Researcher: The surface this binder covers is a helical face of FlaF, a flagellar biosynthesis regulator from Thiobacillus sp., with nonpolar side chains among polar and charged ones.

The target sequence is: MSAQNSTGQARHRVHPYEGMISEVAQLDNIAIRLLKVQQQWNDPNRVSQLADVLAASREVWHGIQTALAENALAVPLEVQHNLLILSVYADGKISACEAEPSTEGVGSLAALTRTLAGSLKEWRVAA

The starting minibinder, 63 residues long, is: MKKNKFVEIIKEILKDDPDIIEELLRRARNSGGKKRDFYIEAAESLSSYGYKDVEKVIKELKK

Backbone model:
Amino acid sequence: MSAQNSTGQARHRVHPYEGMISEVAQLDNIAIRLLKVQQQWNDPNRVSQLADVLAASREVWHGIQTALAENALAVPLEVQHNLLILSVYADGKISACEAEPSTEGVGSLAALTRTLAGSLKEWRVAA
Amino acid sequence: MKKNKFVEIIKEILKDDPDIIEELLRRARNSGGKKRDFYIEAAESLSSYGYKDVEKVIKELKK
Repeated sequence: MSAQNSTGQARHRVHPYEGMISEVAQLDNIAIRLLKVQQQWNDPNRVSQLADVLAASREVWHGIQTALAENALAVPLEVQHNLLILSVYADGKISACEAEPSTEGVGSLAALTRTLAGSLKEWRVAA
Repeated sequence: MKKNKFVEIIKEILKDDPDIIEELLRRARNSGGKKRDFYIEAAESLSSYGYKDVEKVIKELKK
């Protein structure tokens, strides 16, 4: 039955570090979307586009926090602590952008997001 | 061990948001069980970056 393959097979192939591949890809996409909002700051749709990408960003970090709390990421404890710290910092930056949107703040969040995604990629390869 | 990019990022975070340790501990106070322990352990890991007040606050939380 092909329905089984679209759901069960994809999740069955996950190994300890492959769980982060999805999160890294989502963070990269979020960074791109943030930069577009920054570049198009005067777009009439800016408010909704920014709200959508900030919500998506928070969902990704919440998923990482949940995976850490459930011990679903088979990474060293030091990495787990660092990811938690990063997630808390990211939450703060997201909230700041929600409270006082600015091109500087959105650009800073995009740079942070890209840096975190890059660090996760590099750690995964080095491990 | 070697190329520890998380250390560099954490140092930059601590410069940008010196209150992050307090936020971690606030989340610990509002959590229970493994979640509380995890926030405390993360805050403890930051003491190696020269945050002496962390140890004092963590002791109060563990009482």

How do they meet?

Modeller: Binder helix 1 lies against the target's Leu86, Tyr89 and Leu116, helix 2 covers Val88, and helix 3 meets His81, Leu84 and Ile85. Residues numbered above 63 are always the target's, and substitutions always the binder's. Every structure and outcome here is computed, not measured.

Researcher: Each round builds on the best design so far, the baseline. Does Arg27→Glu/Glu41→Phe/Leu46→Arg favour binding or disfavour it?

Modeller: It is predicted to disfavour it heavily. Originally, Arg27 forms a salt bridge with target Asp91, Glu41 hydrogen-bonds to His81, and Leu46 rests on Ile85. The variant cannot be placed reliably, but an acid facing Asp91 and a charge beside nonpolar Ile85 are plausible liabilities.

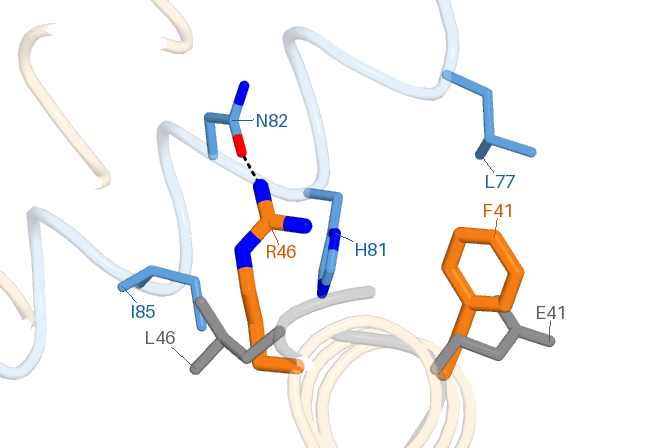
Leu46→Arg and Glu41→Phe near target His81 and Ile85, with old side chains gray, new ones orange and target residues blue. Each close-up shows one of several predicted models, with close polar atoms joined by dashes; the discussion ignores those that don't recur across predictions.

Researcher: Is binding diminished in the Lys2→Leu/Ile9→Met/Ile20→Leu variant?

Modeller: No, predicted binding is enhanced, and this becomes the baseline. Lys2 has no lasting partner, whereas leucine meets target Ser119 and Trp123. Met9 adds Leu86 to Thr115 and Leu116, and Leu20 adds Val88 to Tyr89. Broader nonpolar coverage probably helps, though the credit cannot be divided.

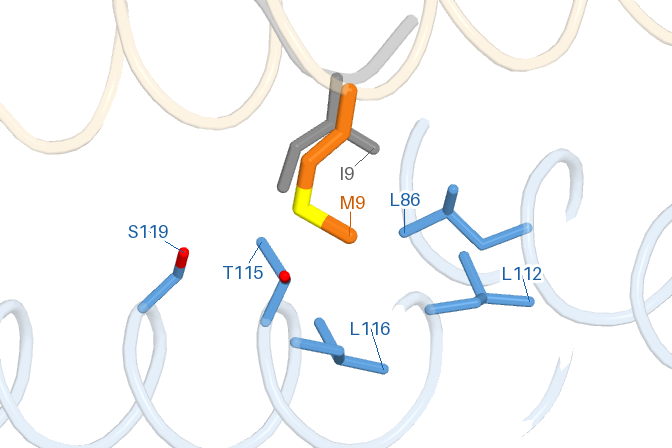
Ile9→Met beside target Leu86, Thr115 and Leu116.

Researcher: Does Leu24→Ala reduce the binder's affinity?

Modeller: Yes, it sharply reduces predicted affinity. Leu24, in helix 2, sits against target Val88, which alanine scarcely reaches. As the only substitution, it suggests that this spot needs nonpolar bulk, perhaps also to support the binder's fold.

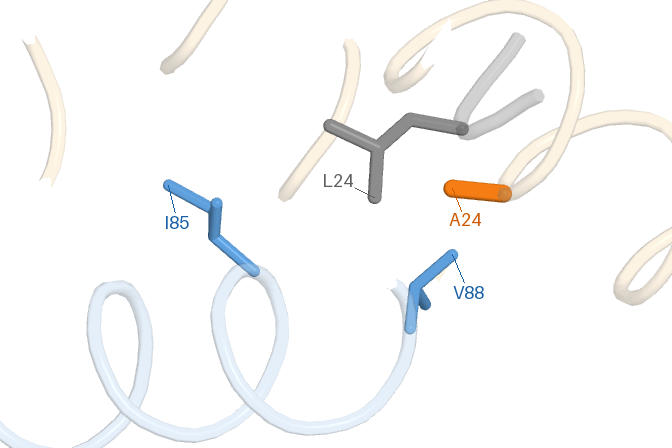
Leu24→Ala beside target Ile85 and Val88.

Researcher: Does Asn30→Ala/Ala42→Gln/Ser45→Asn do anything to binding at all?

Modeller: Yes, it greatly weakens modelled binding. In the baseline, Asn30 has no consistent target contact, Ser45 grazes His81 and Ile85, and Ala42 nestles against both. Glutamine may crowd that spot, but there is no trustworthy arrangement of the variant to confirm it.

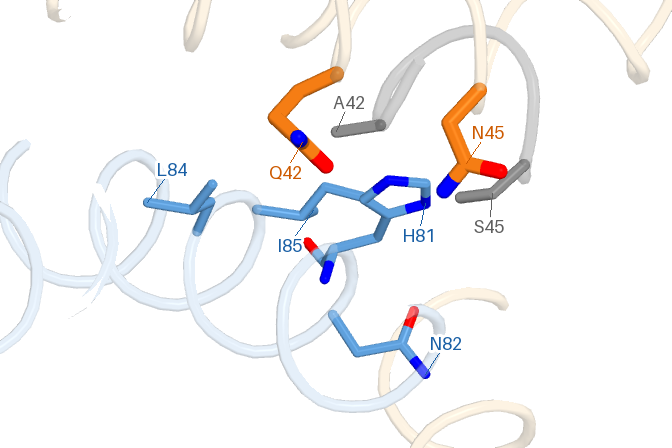
Ala42→Gln and Ser45→Asn near target His81, Asn82 and Ile85.

Researcher: Does the Lys3→Tyr/Phe6→Gln/Phe38→Tyr variant lose affinity?

Modeller: No, predicted affinity is roughly preserved, and the baseline stays. Tyr3 keeps target Glu78 and adds Val79 and Trp123. Gln6 trades nonpolar contacts for hydrogen bonds to Asn82 and Ser119, while Tyr38 hydrogen-bonds to Gln80 but leaves His81 and Leu84. Gains and losses may cancel.

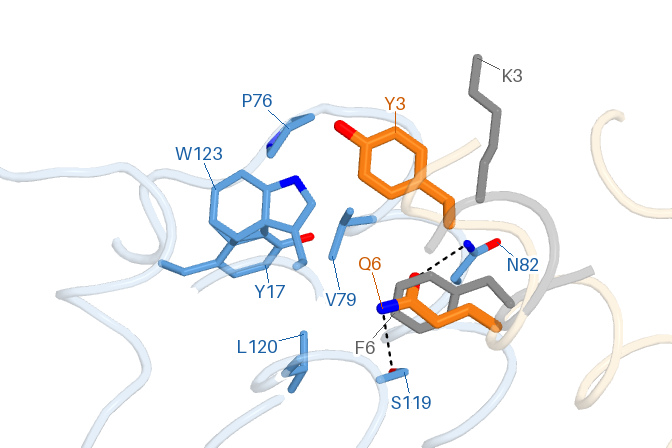
Phe6→Gln and Lys3→Tyr near target Val79, Asn82, Ser119 and Trp123.

Researcher: Can Asp16→Glu/Phe38→Leu/Glu41→Ile out-bind the baseline?

Modeller: No, it is predicted to fall short. Glu16 keeps the hydrogen bond to target Tyr89 but loses the Lys93 salt bridge, and Ile41 touches His81 without hydrogen-bonding to it. Leu38 keeps Leu68 and gains Ala69, but gives up Gln80, His81 and Leu84. The lost polar links may contribute.

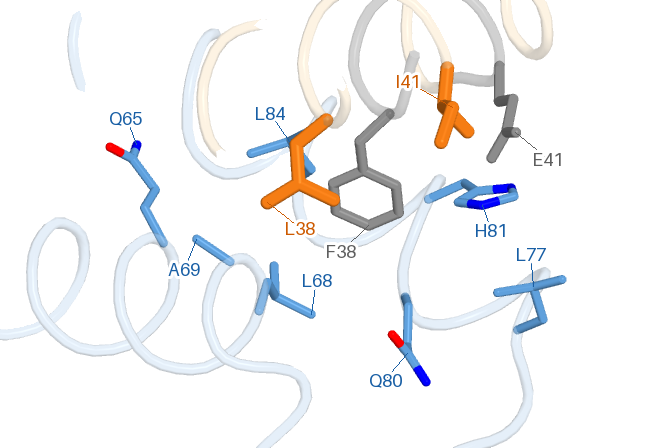
Phe38→Leu and Glu41→Ile near target Leu68, Ala69 and His81.

Researcher: Does Leu2→Met/Ile13→Phe/Asp16→Glu favour binding or disfavour it?

Modeller: It disfavours it, by prediction. Phe13 gains target Leu112, but Met2 loses Ser119, and Glu16 holds neither Tyr89 nor Lys93. Glutamate has aspartate's charge with one more carbon, so reach may matter at this end of helix 1.

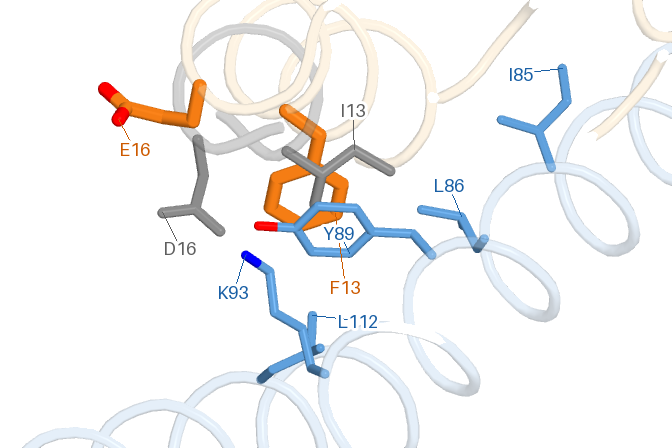
Ile13→Phe and Asp16→Glu near target Tyr89, Lys93 and Leu112.

Researcher: Is binding diminished with Leu2→Phe/Arg27→Tyr/Tyr39→Glu?

Modeller: Yes, computed binding is greatly diminished. Phe2 loses target Ser119 and only brushes Trp123. Tyr27 lies against Gln65, Val88 and Asp91 but cannot supply the salt bridge, and Glu39 puts a charge against nonpolar Leu84 where a ring was. Binder Asp16 also loses Tyr89. Any of these could hurt.

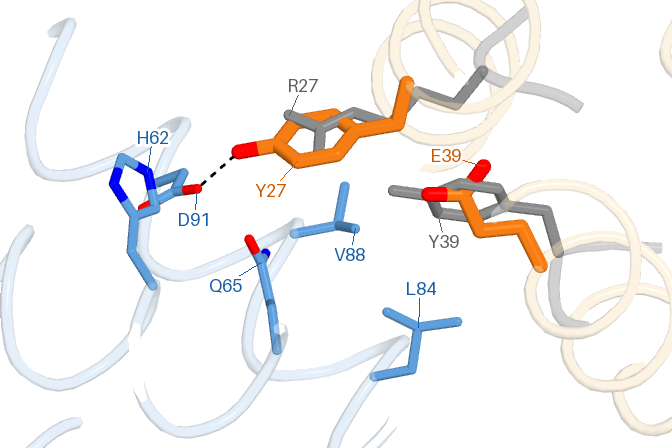
Arg27→Tyr and Tyr39→Glu near target Leu84, Val88 and Asp91.

Researcher: Does Leu2→Gln/Leu24→Thr/Arg27→Glu reduce affinity?

Modeller: Yes, expected affinity drops steeply. Gln2 lets go of target Ser119 and Trp123, Thr24 shifts from Val88 to Ile85, and Glu27 loses the Asp91 bridge and hardly meets Val88. Making two nonpolar contacts polar probably compounds the charge reversal.

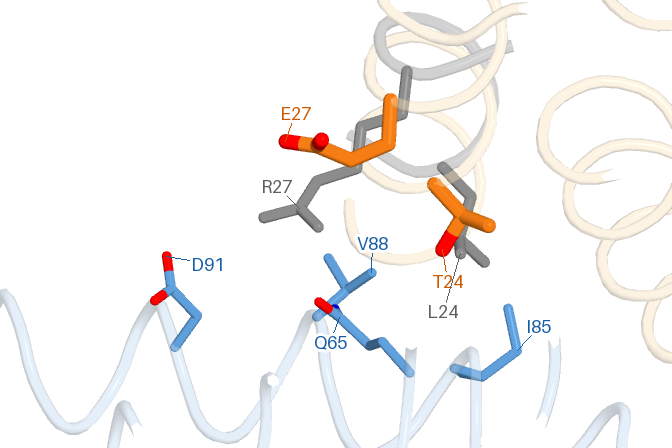
Arg27→Glu and Leu24→Thr near target Ile85, Val88 and Asp91.

Researcher: Does Glu23→Thr/Arg27→Tyr/Glu41→Asp affect binding at all?

Modeller: Yes, it weakens predicted binding. Thr23 and Tyr27 both retain target Val88, but a hydrogen bond replaces the salt bridge to Asp91. The shorter Asp41 still touches His81, without glutamate's hydrogen bond. With packing largely intact, poorer polar pairing seems the likely cost.

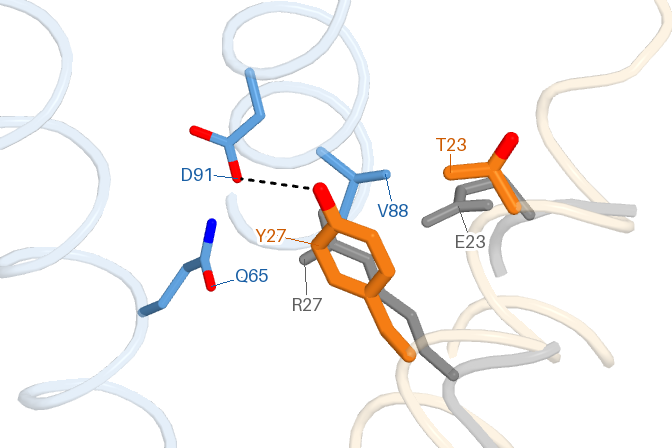
Arg27→Tyr and Glu23→Thr near target Gln65, Val88 and Asp91.

Researcher: Does the Phe6→Leu/Ile13→Ala/Phe38→Ser variant lose affinity?

Modeller: No, it gains predicted affinity and becomes the baseline. Leu6 keeps target Val79 and Asn82 but drops Leu86 and Leu116, Ala13 keeps only Tyr89, and Ser38 merely skims Leu84. Elsewhere, binder Leu2 gains Leu120 and Ile10 gains Asn82. Smaller side chains might let the helices settle differently, but the contacts do not really explain the gain.

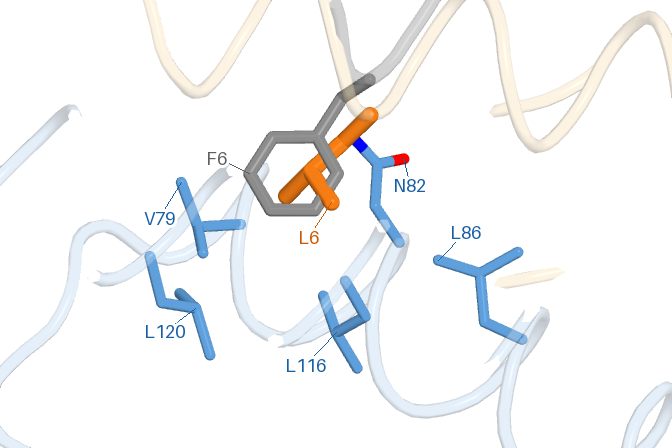
Phe6→Leu near target Val79, Asn82 and Leu86.

Researcher: Can Lys3→Arg/Met9→Asn/Asp16→Tyr out-bind that baseline?

Modeller: No, its modelled binding falls short. Arg3 preserves the salt bridge to target Glu78. However, the shorter, polar Asn9 keeps only Leu86, losing Thr115 and Leu116, and Tyr16 forfeits both the Tyr89 hydrogen bond and the Lys93 bridge. Those two are the likelier causes.

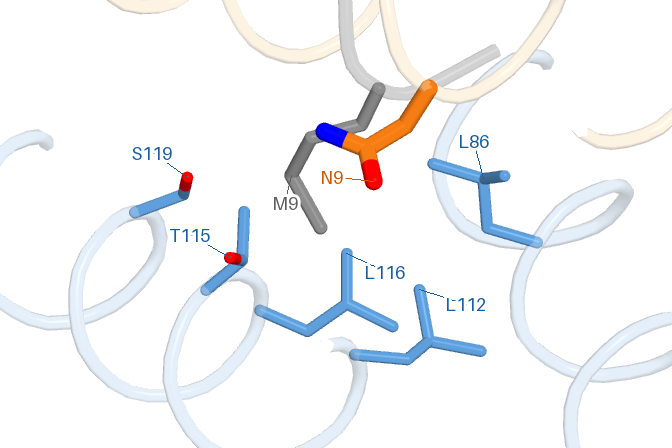
Met9→Asn near target Leu86, Thr115 and Leu116.

Researcher: Does Leu6→Glu/Lys34→Leu/Ala42→Asn favour binding or disfavour it?

Modeller: It strongly disfavours predicted binding. In the baseline, Leu6 meets target Val79 and Asn82, Lys34 grazes Ala69, and Ala42 fits against His81 and Ile85. Burying a charge at position 6 or crowding position 42 could be responsible, though the variant's placement is too uncertain to tell.

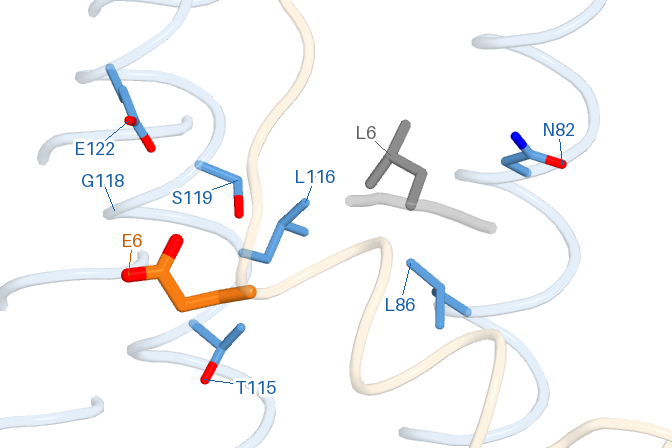
Leu6→Glu, overlaid on the baseline's pose, near target Asn82, Leu86 and Leu116.

Researcher: Is binding diminished in the Lys5→Ile variant?

Modeller: No, predicted binding is about the same, so the baseline stays. Isoleucine keeps this helix 1 position against target Ser119 but loses the salt bridge to Glu122. That bridge apparently adds little, or its loss is offset.

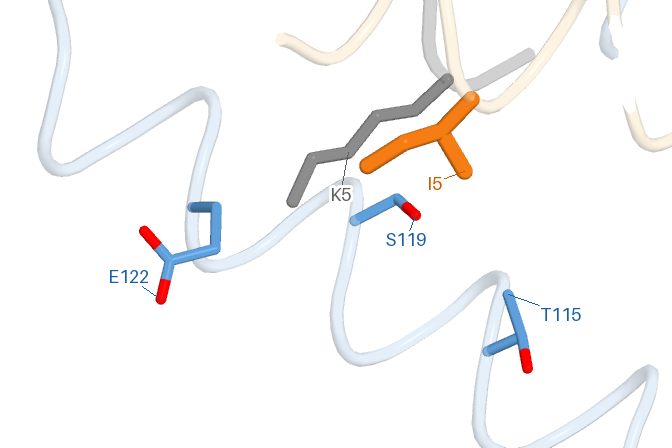
Lys5→Ile near target Thr115, Ser119 and Glu122.

Researcher: Does Ser45→Asn alone reduce affinity?

Modeller: No, it raises predicted affinity and is carried forward. Serine hardly reaches target His81 and Ile85, whereas asparagine's longer amide hydrogen-bonds to Asn82 and the backbone of Glu78. Binder Glu41 and Tyr49 also gain hydrogen bonds, to His81 and Glu78 respectively. This network probably secures helix 3, and suggests Asn45 was not the problem in its earlier trio.

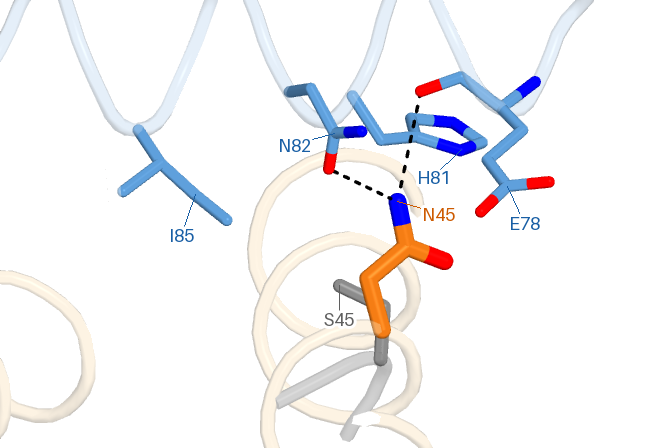
Ser45→Asn near target Glu78, His81 and Asn82.

Researcher: Does Glu12→Ala/Glu23→Lys/Ala42→Gln do anything to binding?

Modeller: Yes, it severely weakens computed binding. Position 12 has no stable target contact either way, and Lys23 loosens its hold on Val88. Gln42 reaches Leu84 and hydrogen-bonds to the Ile85 backbone, but leaves His81. Binder Asn45 loses both hydrogen bonds and Tyr49 its bond to Glu78, so the added bulk may displace helix 3.

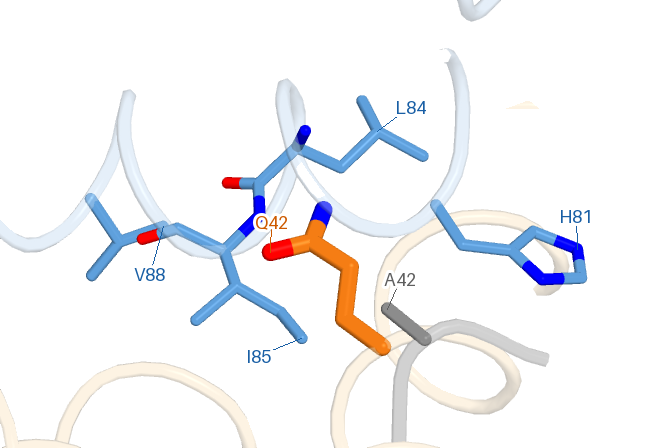
Ala42→Gln near target His81, Leu84 and Ile85.

Researcher: Which design is best overall?

Modeller: The one carrying Lys2→Leu/Phe6→Leu/Ile9→Met/Ile13→Ala/Ile20→Leu/Phe38→Ser/Ser45→Asn. It is predicted to bind far better than the start, with a confidently modelled interface.

Its sequence is: MLKNKLVEMIKEALKDDPDLIEELLRRARNSGGKKRDSYIEAAENLSSYGYKDVEKVIKELKK

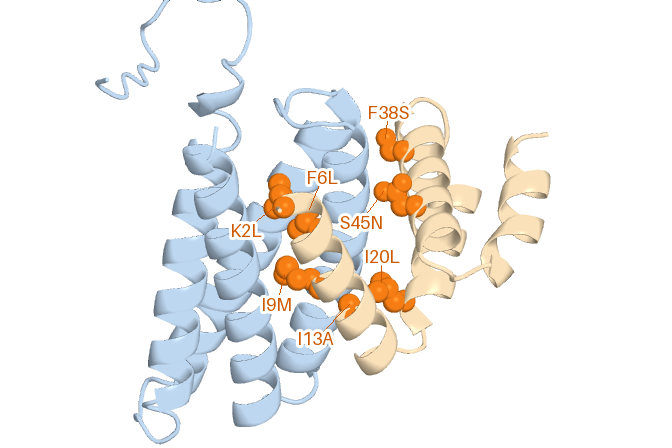
The whole final complex, with the target pale blue, the binder pale orange and side chains that differ from the start as orange spheres.

Researcher: What does this target want from a binder?

Modeller: The predictions favour aliphatic side chains over its nonpolar patches: binder Leu2 at target Leu120 and Trp123, Met9 at Leu86 and Leu116, Leu20 at Val88 and Tyr89, and Leu24 near Ile85 and Val88. More bulk is not always better, since positions 6, 13 and 38 do well when trimmed together.

They also favour polar partners with suitable charge and reach: binder Asp16 for target Tyr89 and Lys93, Arg27 for Asp91, Glu41 for His81, and Asn45 for Glu78 and Asn82. Of all these preferences, only Leu24 and Asn45 rest on single substitutions, and the others are inferred from combinations.

With that caution, the predictions argue against shrinking Leu24, enlarging Ala42, replacing Asp16, Arg27 or Glu41, and placing charges against the target's Leu84 and Ile85.